# Side-chain changes in a nanobody designed against a DUF6908 domain-containing protein

The target was a DUF6908 domain-containing protein from Pirellulaceae: MRSLNQKATKTFLKLVDGLDHVGANKKIDNAAGAFMPVCVEIIAEPSQFRNGCFVVAVTHYYESNGDLVTDPEVTFLVTAEKTVFPLTFEQGGVCYRVAAKIENGKIMFDKAAQRDLALFCNDWMANIAEQQDF

The starting nanobody, numbered sequentially like the target, was: QVQLVETGGGLVQAGGSLRLSCAASGNISSFSVMGWYRQAPGKQRELVAAILRNGRIFYADSVQGRFTISRDNAKNAVYLQMNSLTPEDTAVYFCNARRHSQLGTIERVDYWGQGTQVTVSS

Backbone model:
Amino acid sequence: MRSLNQKATKTFLKLVDGLDHVGANKKIDNAAGAFMPVCVEIIAEPSQFRNGCFVVAVTHYYESNGDLVTDPEVTFLVTAEKTVFPLTFEQGGVCYRVAAKIENGKIMFDKAAQRDLALFCNDWMANIAEQQDF
Amino acid sequence: QVQLVETGGGLVQAGGSLRLSCAASGNISSFSVMGWYRQAPGKQRELVAAILRNGRIFYADSVQGRFTISRDNAKNAVYLQMNSLTPEDTAVYFCNARRHSQLGTIERVDYWGQGTQVTVSS
């Protein structure tokens, strides 16, 4: 799988700083609401795959047409070595794509889709870092 | 399987108040989002209020300042306090909960209650 680049990984690790168990979460809004807050949540610990790994959701939420939607939500595998791999992409009401999944302790992934998601996330982390003054 | 049960609906005069409750059969701290939607006759279901696990709250413009969503993890319940009700608030109110369903798929899944009727008379 393609990981985030070094700069995007540094930003991502700041987003998850202090989170250490499934259900741990935070909101990042360093610009006093000038930009969409970043919602961060540990959603799984895939111990059958590897010890010390987490699955993390990073999400922008907004209200659209009488519904609460994501724009976007990406889930990430974070290893004990602090390498970060994007897994899924959701844009509410538009698309949901599974580029990779963890099943019975194994990773199964679409190589091209997962690479493209990693490239997108490199740009997205750069945008978050600028917006949230990292 | 998650089960959501709404209570607290009923008939109330305009200007009155009601408090809706949603009891969940699972630990509500497992849900990324819990909230309330409503559907009036002939209209689409619309968001009323939502509360994220991290405490962030959303309200529809039409209820801002009149309705308050809250969560009580100890009672495993979410509440909607509805004040200054008008006939336009008449609808079936549904509890909604969202979380990631399975480790392998990591999909977001929505759960819905059966709804509770709120009727506001003039």

Every structure and binding outcome described here was predicted by computation rather than measured.

Trial 1. Threonine in place of Gly104, in the nanobody's CDR3, was predicted to diminish binding relative to the starting design, which served as the first reference. The glycine had only grazed the target's Ile102, and the variant could not be placed confidently on the target. A branched side chain may have been too bulky here.

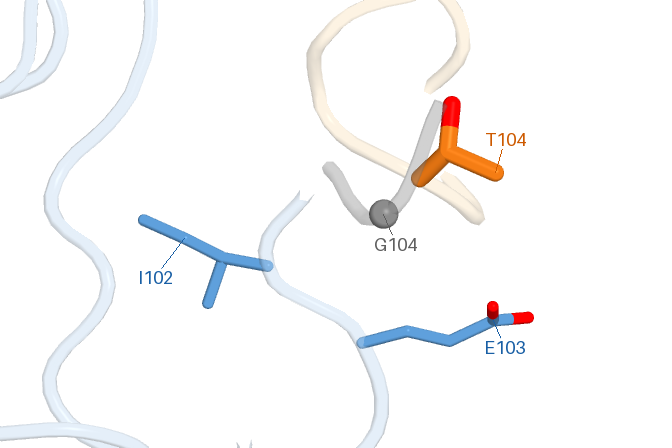
Threonine in place of Gly104 near target Ile102 and Glu103, with the old side chain gray, the new one orange and target residues blue. Only one of the repeated predictions is pictured each time, with dashes for its possible hydrogen bonds; only those that persist from model to model count as bonds in the text.

Trial 2. With lysine in place of Arg108 in CDR3, the nanobody was less likely to bind, by the model. Arginine had hydrogen-bonded to the target's Tyr61 and formed salt bridges with its Glu73 and Glu90. Lysine kept the charge but gave no reliable pose, suggesting that these partners needed arginine's broad guanidinium group.

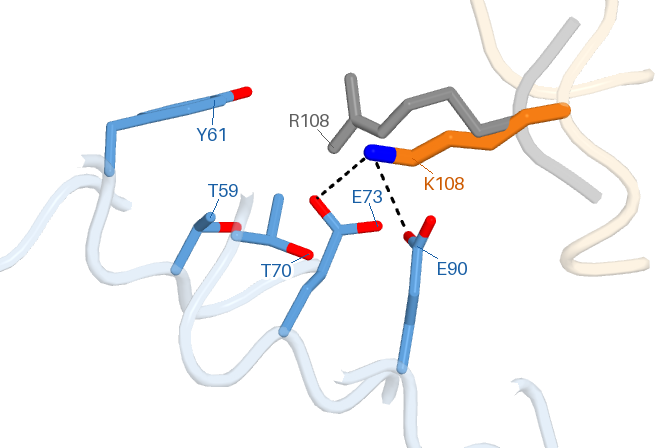
Lysine in place of Arg108, with target Tyr61, Glu73 and Glu90.

Trial 3. Leucine in place of Ile106 in CDR3 was predicted to boost binding greatly, and this design became the reference. Isoleucine had packed against target Ile43, Val55 and Thr75, with a backbone hydrogen bond to Tyr96; leucine only brushed these residues and Leu87. However, the nanobody's Thr105 now rested on target Val98, and its Glu107 gained a backbone hydrogen bond to target Tyr96, while its Arg98 stopped packing on target Leu68. The benefit may have come from the loop settling differently.

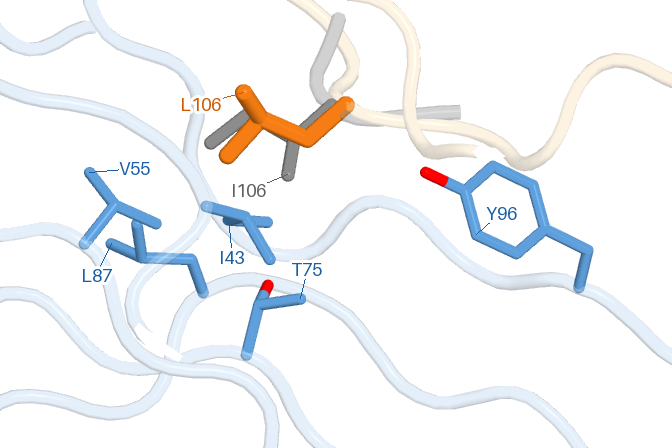
Leucine in place of Ile106, with target Ile43, Val55, Thr75, Leu87 and Tyr96.

Trial 4. Glycine in place of Val33 in CDR1, with lysine in place of Leu52 in CDR2, was predicted to destabilize the complex severely. Both original residues had lain against target Tyr61, and the valine also against Leu68. No dependable pose emerged. Removing a nonpolar side chain or bringing a charge to this hydrophobic patch could each have been responsible.

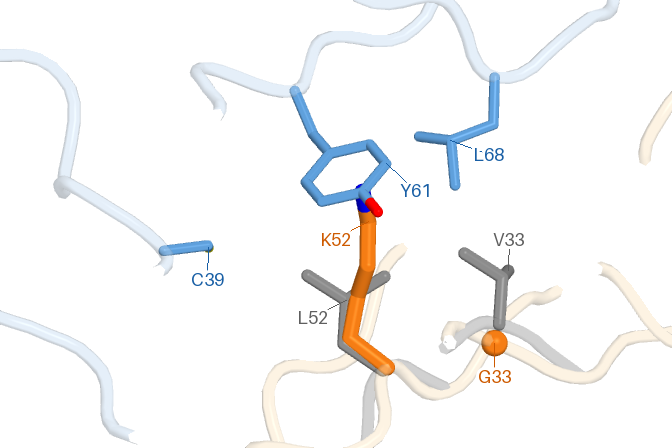
Glycine in place of Val33 and lysine in place of Leu52, laid onto the earlier design's pose, with target Tyr61 and Leu68.

Trial 5. Proline in place of Thr105 in CDR3 made the nanobody far less likely to bind, by the model. Threonine had packed on target Val98 and made a backbone hydrogen bond to Tyr96. Proline lacks an amide hydrogen and restricts the backbone, which may explain why the variant found no convincing position.

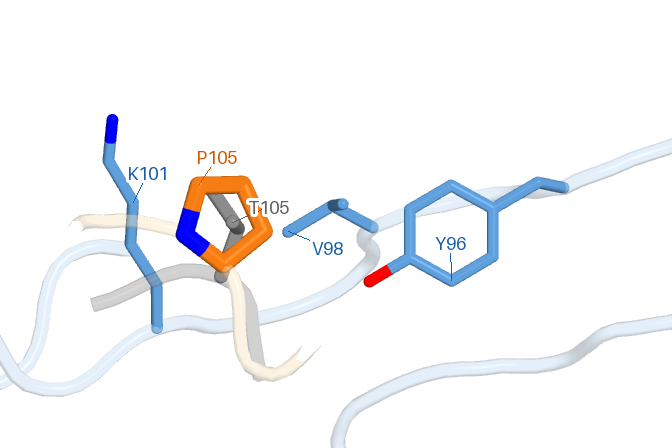
Proline in place of Thr105, with target Tyr96, Val98 and Lys101.

Trial 6. Leucine in place of Val33, together with histidine in place of Arg98 in CDR3, was predicted to diminish binding sharply, leaving the pose uncertain. Valine had sat against target Tyr61 and Leu68, while arginine had formed a salt bridge with target Asp67 and a hydrogen bond to the Leu68 backbone. Leucine might have crowded the patch, and the shorter, mostly neutral histidine would poorly replace the salt bridge, but their effects could not be separated.

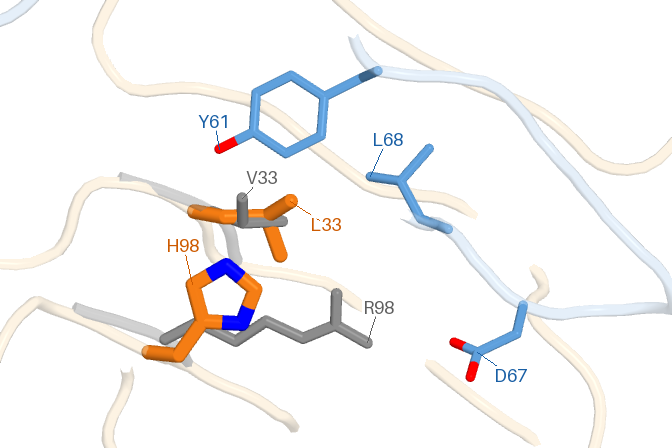
Leucine in place of Val33 and histidine in place of Arg98, with target Tyr61, Asp67 and Leu68.

Trial 7. Lysine in place of Arg53 in CDR2 and alanine in place of Gly104 were together predicted to stabilize the complex greatly, and both entered the reference. Lysine kept the salt bridge to target Glu41 and the packing on Asn25, though not the packing on Glu41. Alanine rested against target Lys101 and Glu103, which glycine had scarcely reached. A methyl group may have fitted where threonine had not, although neither change could be credited alone.

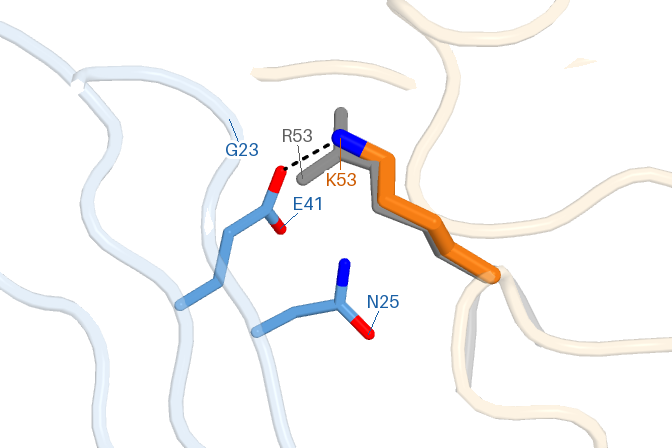
Lysine in place of Arg53, with target Gly23, Asn25 and Glu41.

Trial 8. Threonine in place of Lys53 and asparagine in place of Arg108 left the nanobody much less likely to bind, by the model, and without a trustworthy pose. Lysine had paired with target Glu41, and arginine with target Glu73 and Glu90 while also contacting Tyr61. Short, neutral replacements could not form such salt bridges, a plausible cause at either site.

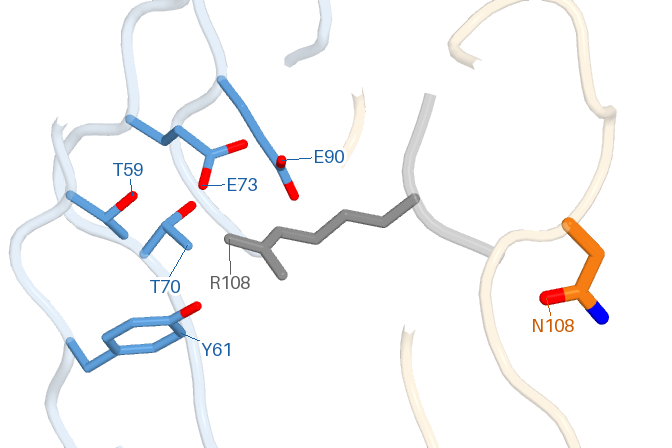
Asparagine in place of Arg108, laid onto the earlier design's pose, with target Tyr61, Glu73 and Glu90.

Trial 9. Isoleucine in place of Leu52, combined with histidine in place of Leu103 in CDR3, was predicted to boost binding, and the pair was carried forward. Isoleucine lay on target Tyr61 as leucine had, and neither residue at position 103 touched the target consistently. The nanobody's Lys53 gained packing on target Glu41 and its Phe58 on target Tyr62, while its Leu106 lost packing on target Ile43. These shifts did not reveal which change had helped.

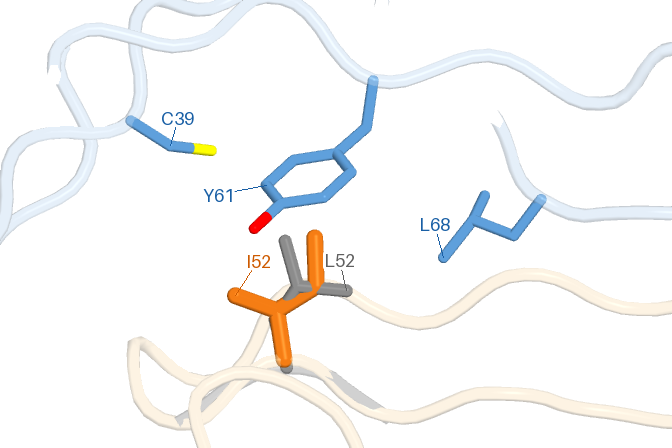
Isoleucine in place of Leu52, with target Cys39, Tyr61 and Leu68.

Trial 10. Phenylalanine in place of Arg56 in CDR2 left predicted binding about the same, so the reference stood. The ring packed on target Lys27 and Pro37 as arginine had, but lacked its hydrogen bond to the Tyr61 backbone. The nanobody's Asn54 gained a hydrogen bond to the backbone of target Lys26. A positive charge seemed dispensable here.

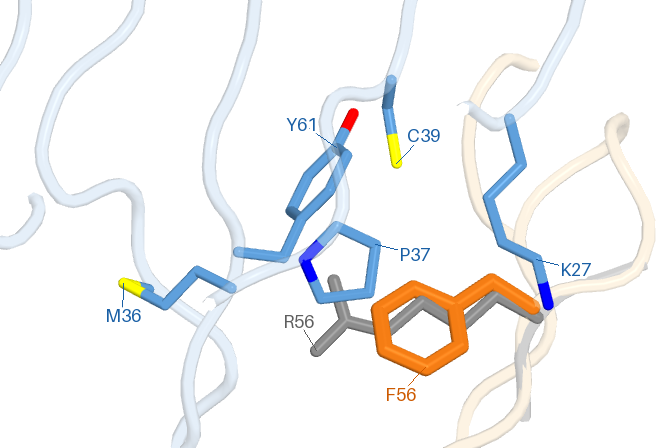
Phenylalanine in place of Arg56, with target Lys27, Pro37 and Tyr61.

Trial 11. With isoleucine in place of Phe58 in CDR2, the nanobody was about as likely to bind, by the model, and the change was not kept. Phenylalanine had covered target Tyr61, Tyr62 and Leu68, whereas isoleucine reached only Leu68. New contacts with that leucine may have compensated: the nanobody's framework Tyr37 hydrogen-bonded to its backbone, and the nanobody's Arg98 packed against it.

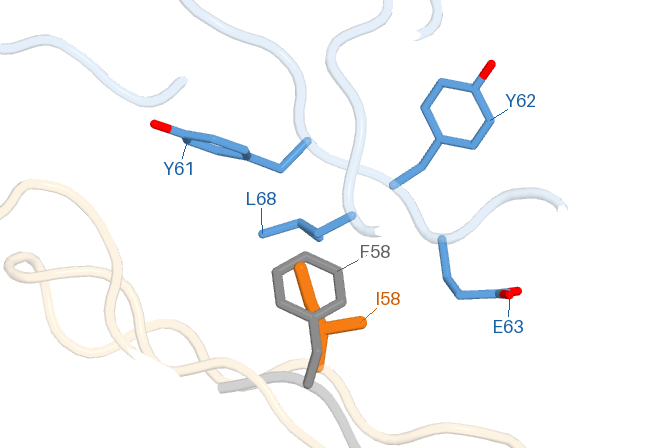
Isoleucine in place of Phe58, with target Tyr61, Tyr62 and Leu68.

Trial 12. Valine in place of Ala50 in CDR2 was predicted to destabilize the complex markedly. Alanine had made only glancing contact with target Leu68, and the variant had no well-defined pose. There was probably too little room for a larger side chain.

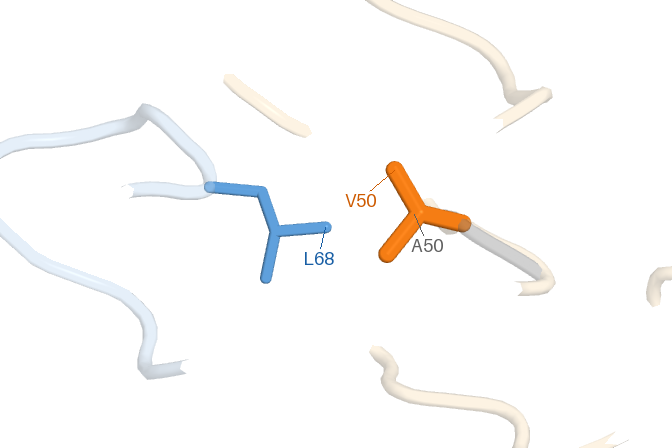
Valine in place of Ala50, laid onto the earlier design's pose, with target Leu68.

Trial 13. Isoleucine in place of Arg56 was predicted to boost binding and was adopted into the reference. It preserved the packing on target Lys27 and Pro37 but gave up the hydrogen bond to the Tyr61 backbone, and the nanobody's Leu106 lost its backbone hydrogen bond to target Tyr96. The contacts did not explain why isoleucine outperformed arginine when phenylalanine had not.

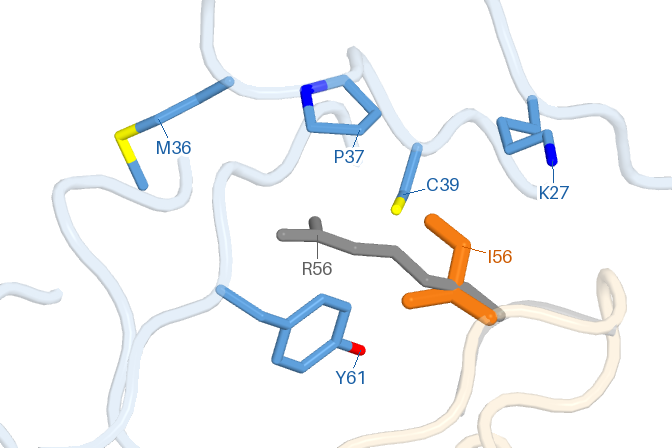
Isoleucine in place of Arg56, with target Lys27, Pro37 and Tyr61.

Trial 14. Lysine in place of Ser32 in CDR1, with glycine in place of Ala104, was predicted to diminish binding greatly. Serine had hydrogen-bonded to target Glu41; lysine instead hydrogen-bonded to target Thr59 and formed a salt bridge with Glu73. The nanobody's Arg108 lost its hold on target Glu73 and Tyr61, suggesting that lysine had displaced it. Glycine also traded alanine's packing on target Lys101 and Glu103 for a backbone hydrogen bond with Ile102, so either change could have contributed.

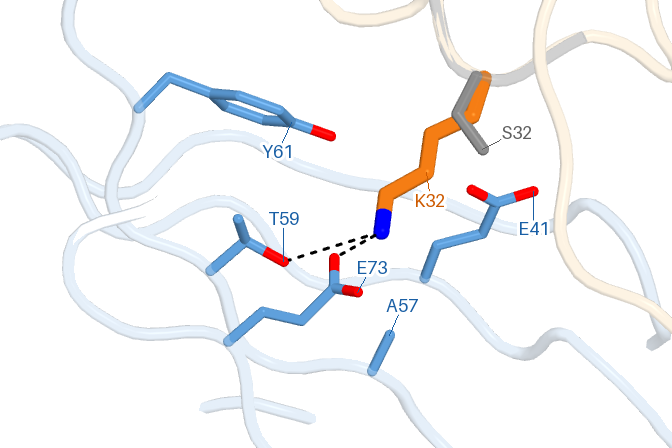
Lysine in place of Ser32, with target Glu41, Thr59, Tyr61 and Glu73.

Trial 15. Asparagine in place of Lys53 and valine in place of Phe58 were predicted to destabilize the complex. Asparagine still packed on target Asn25, but offered Glu41 only a hydrogen bond where lysine had given packing and a salt bridge. Valine retained target Leu68 but lost Tyr61. Either loss may have mattered, although isoleucine at position 58 had tolerated the latter.

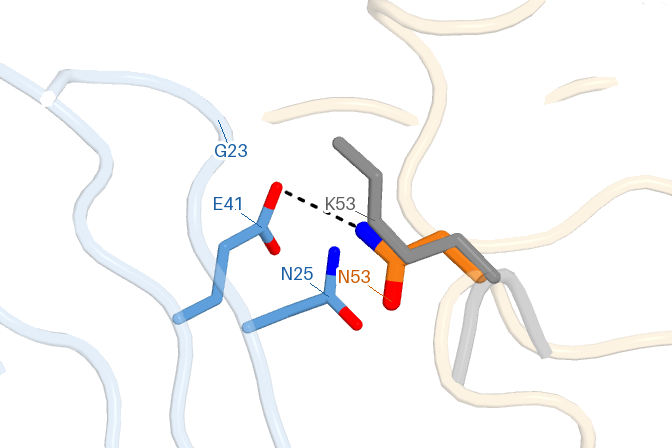
Asparagine in place of Lys53, with target Gly23, Asn25 and Glu41.

The best design was that of trial 13, carrying Ile52, Lys53, Ile56, His103, Ala104 and Leu106. It had a confidently modelled interface and was far more likely to bind, by the model, than the starting nanobody.

Its sequence was: QVQLVETGGGLVQAGGSLRLSCAASGNISSFSVMGWYRQAPGKQRELVAAIIKNGIIFYADSVQGRFTISRDNAKNAVYLQMNSLTPEDTAVYFCNARRHSQHATLERVDYWGQGTQVTVSS

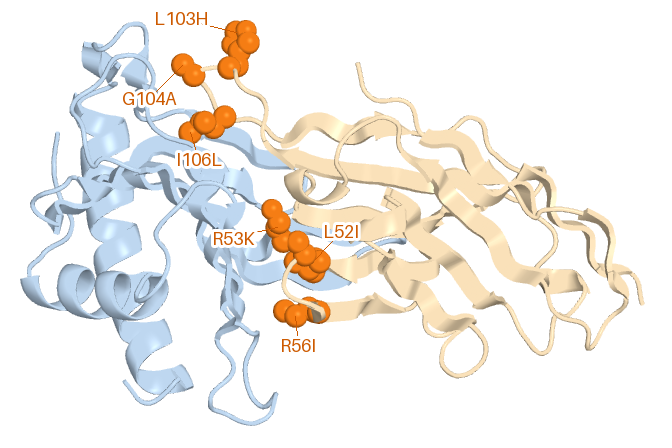
The final complex, with the target pale blue, the nanobody pale orange and side chains differing from the start as orange spheres.

Overall, the predictions favored positive side chains facing the target's acidic residues: nanobody Lys53 at Glu41, Arg98 at Asp67, and Arg108 at Glu73 and Glu90, where even lysine fell short. They favored nonpolar nanobody residues on the target's packing surfaces, with Val33, Ile52 and Phe58 (or isoleucine) around the Tyr61 and Leu68 patch, and Ile56 against Lys27 and Pro37. In CDR3, the preferred design had a small alanine at 104, leucine at 106, and backbone hydrogen bonds from Thr105 and Glu107 to target Tyr96. The predictions argued against branched side chains at nanobody positions 50 and 104 and proline at 105. Less certainly, since these changes came in pairs, they disfavored resizing Val33, putting lysine at 32 or 52, and removing the charges at 53, 98 or 108.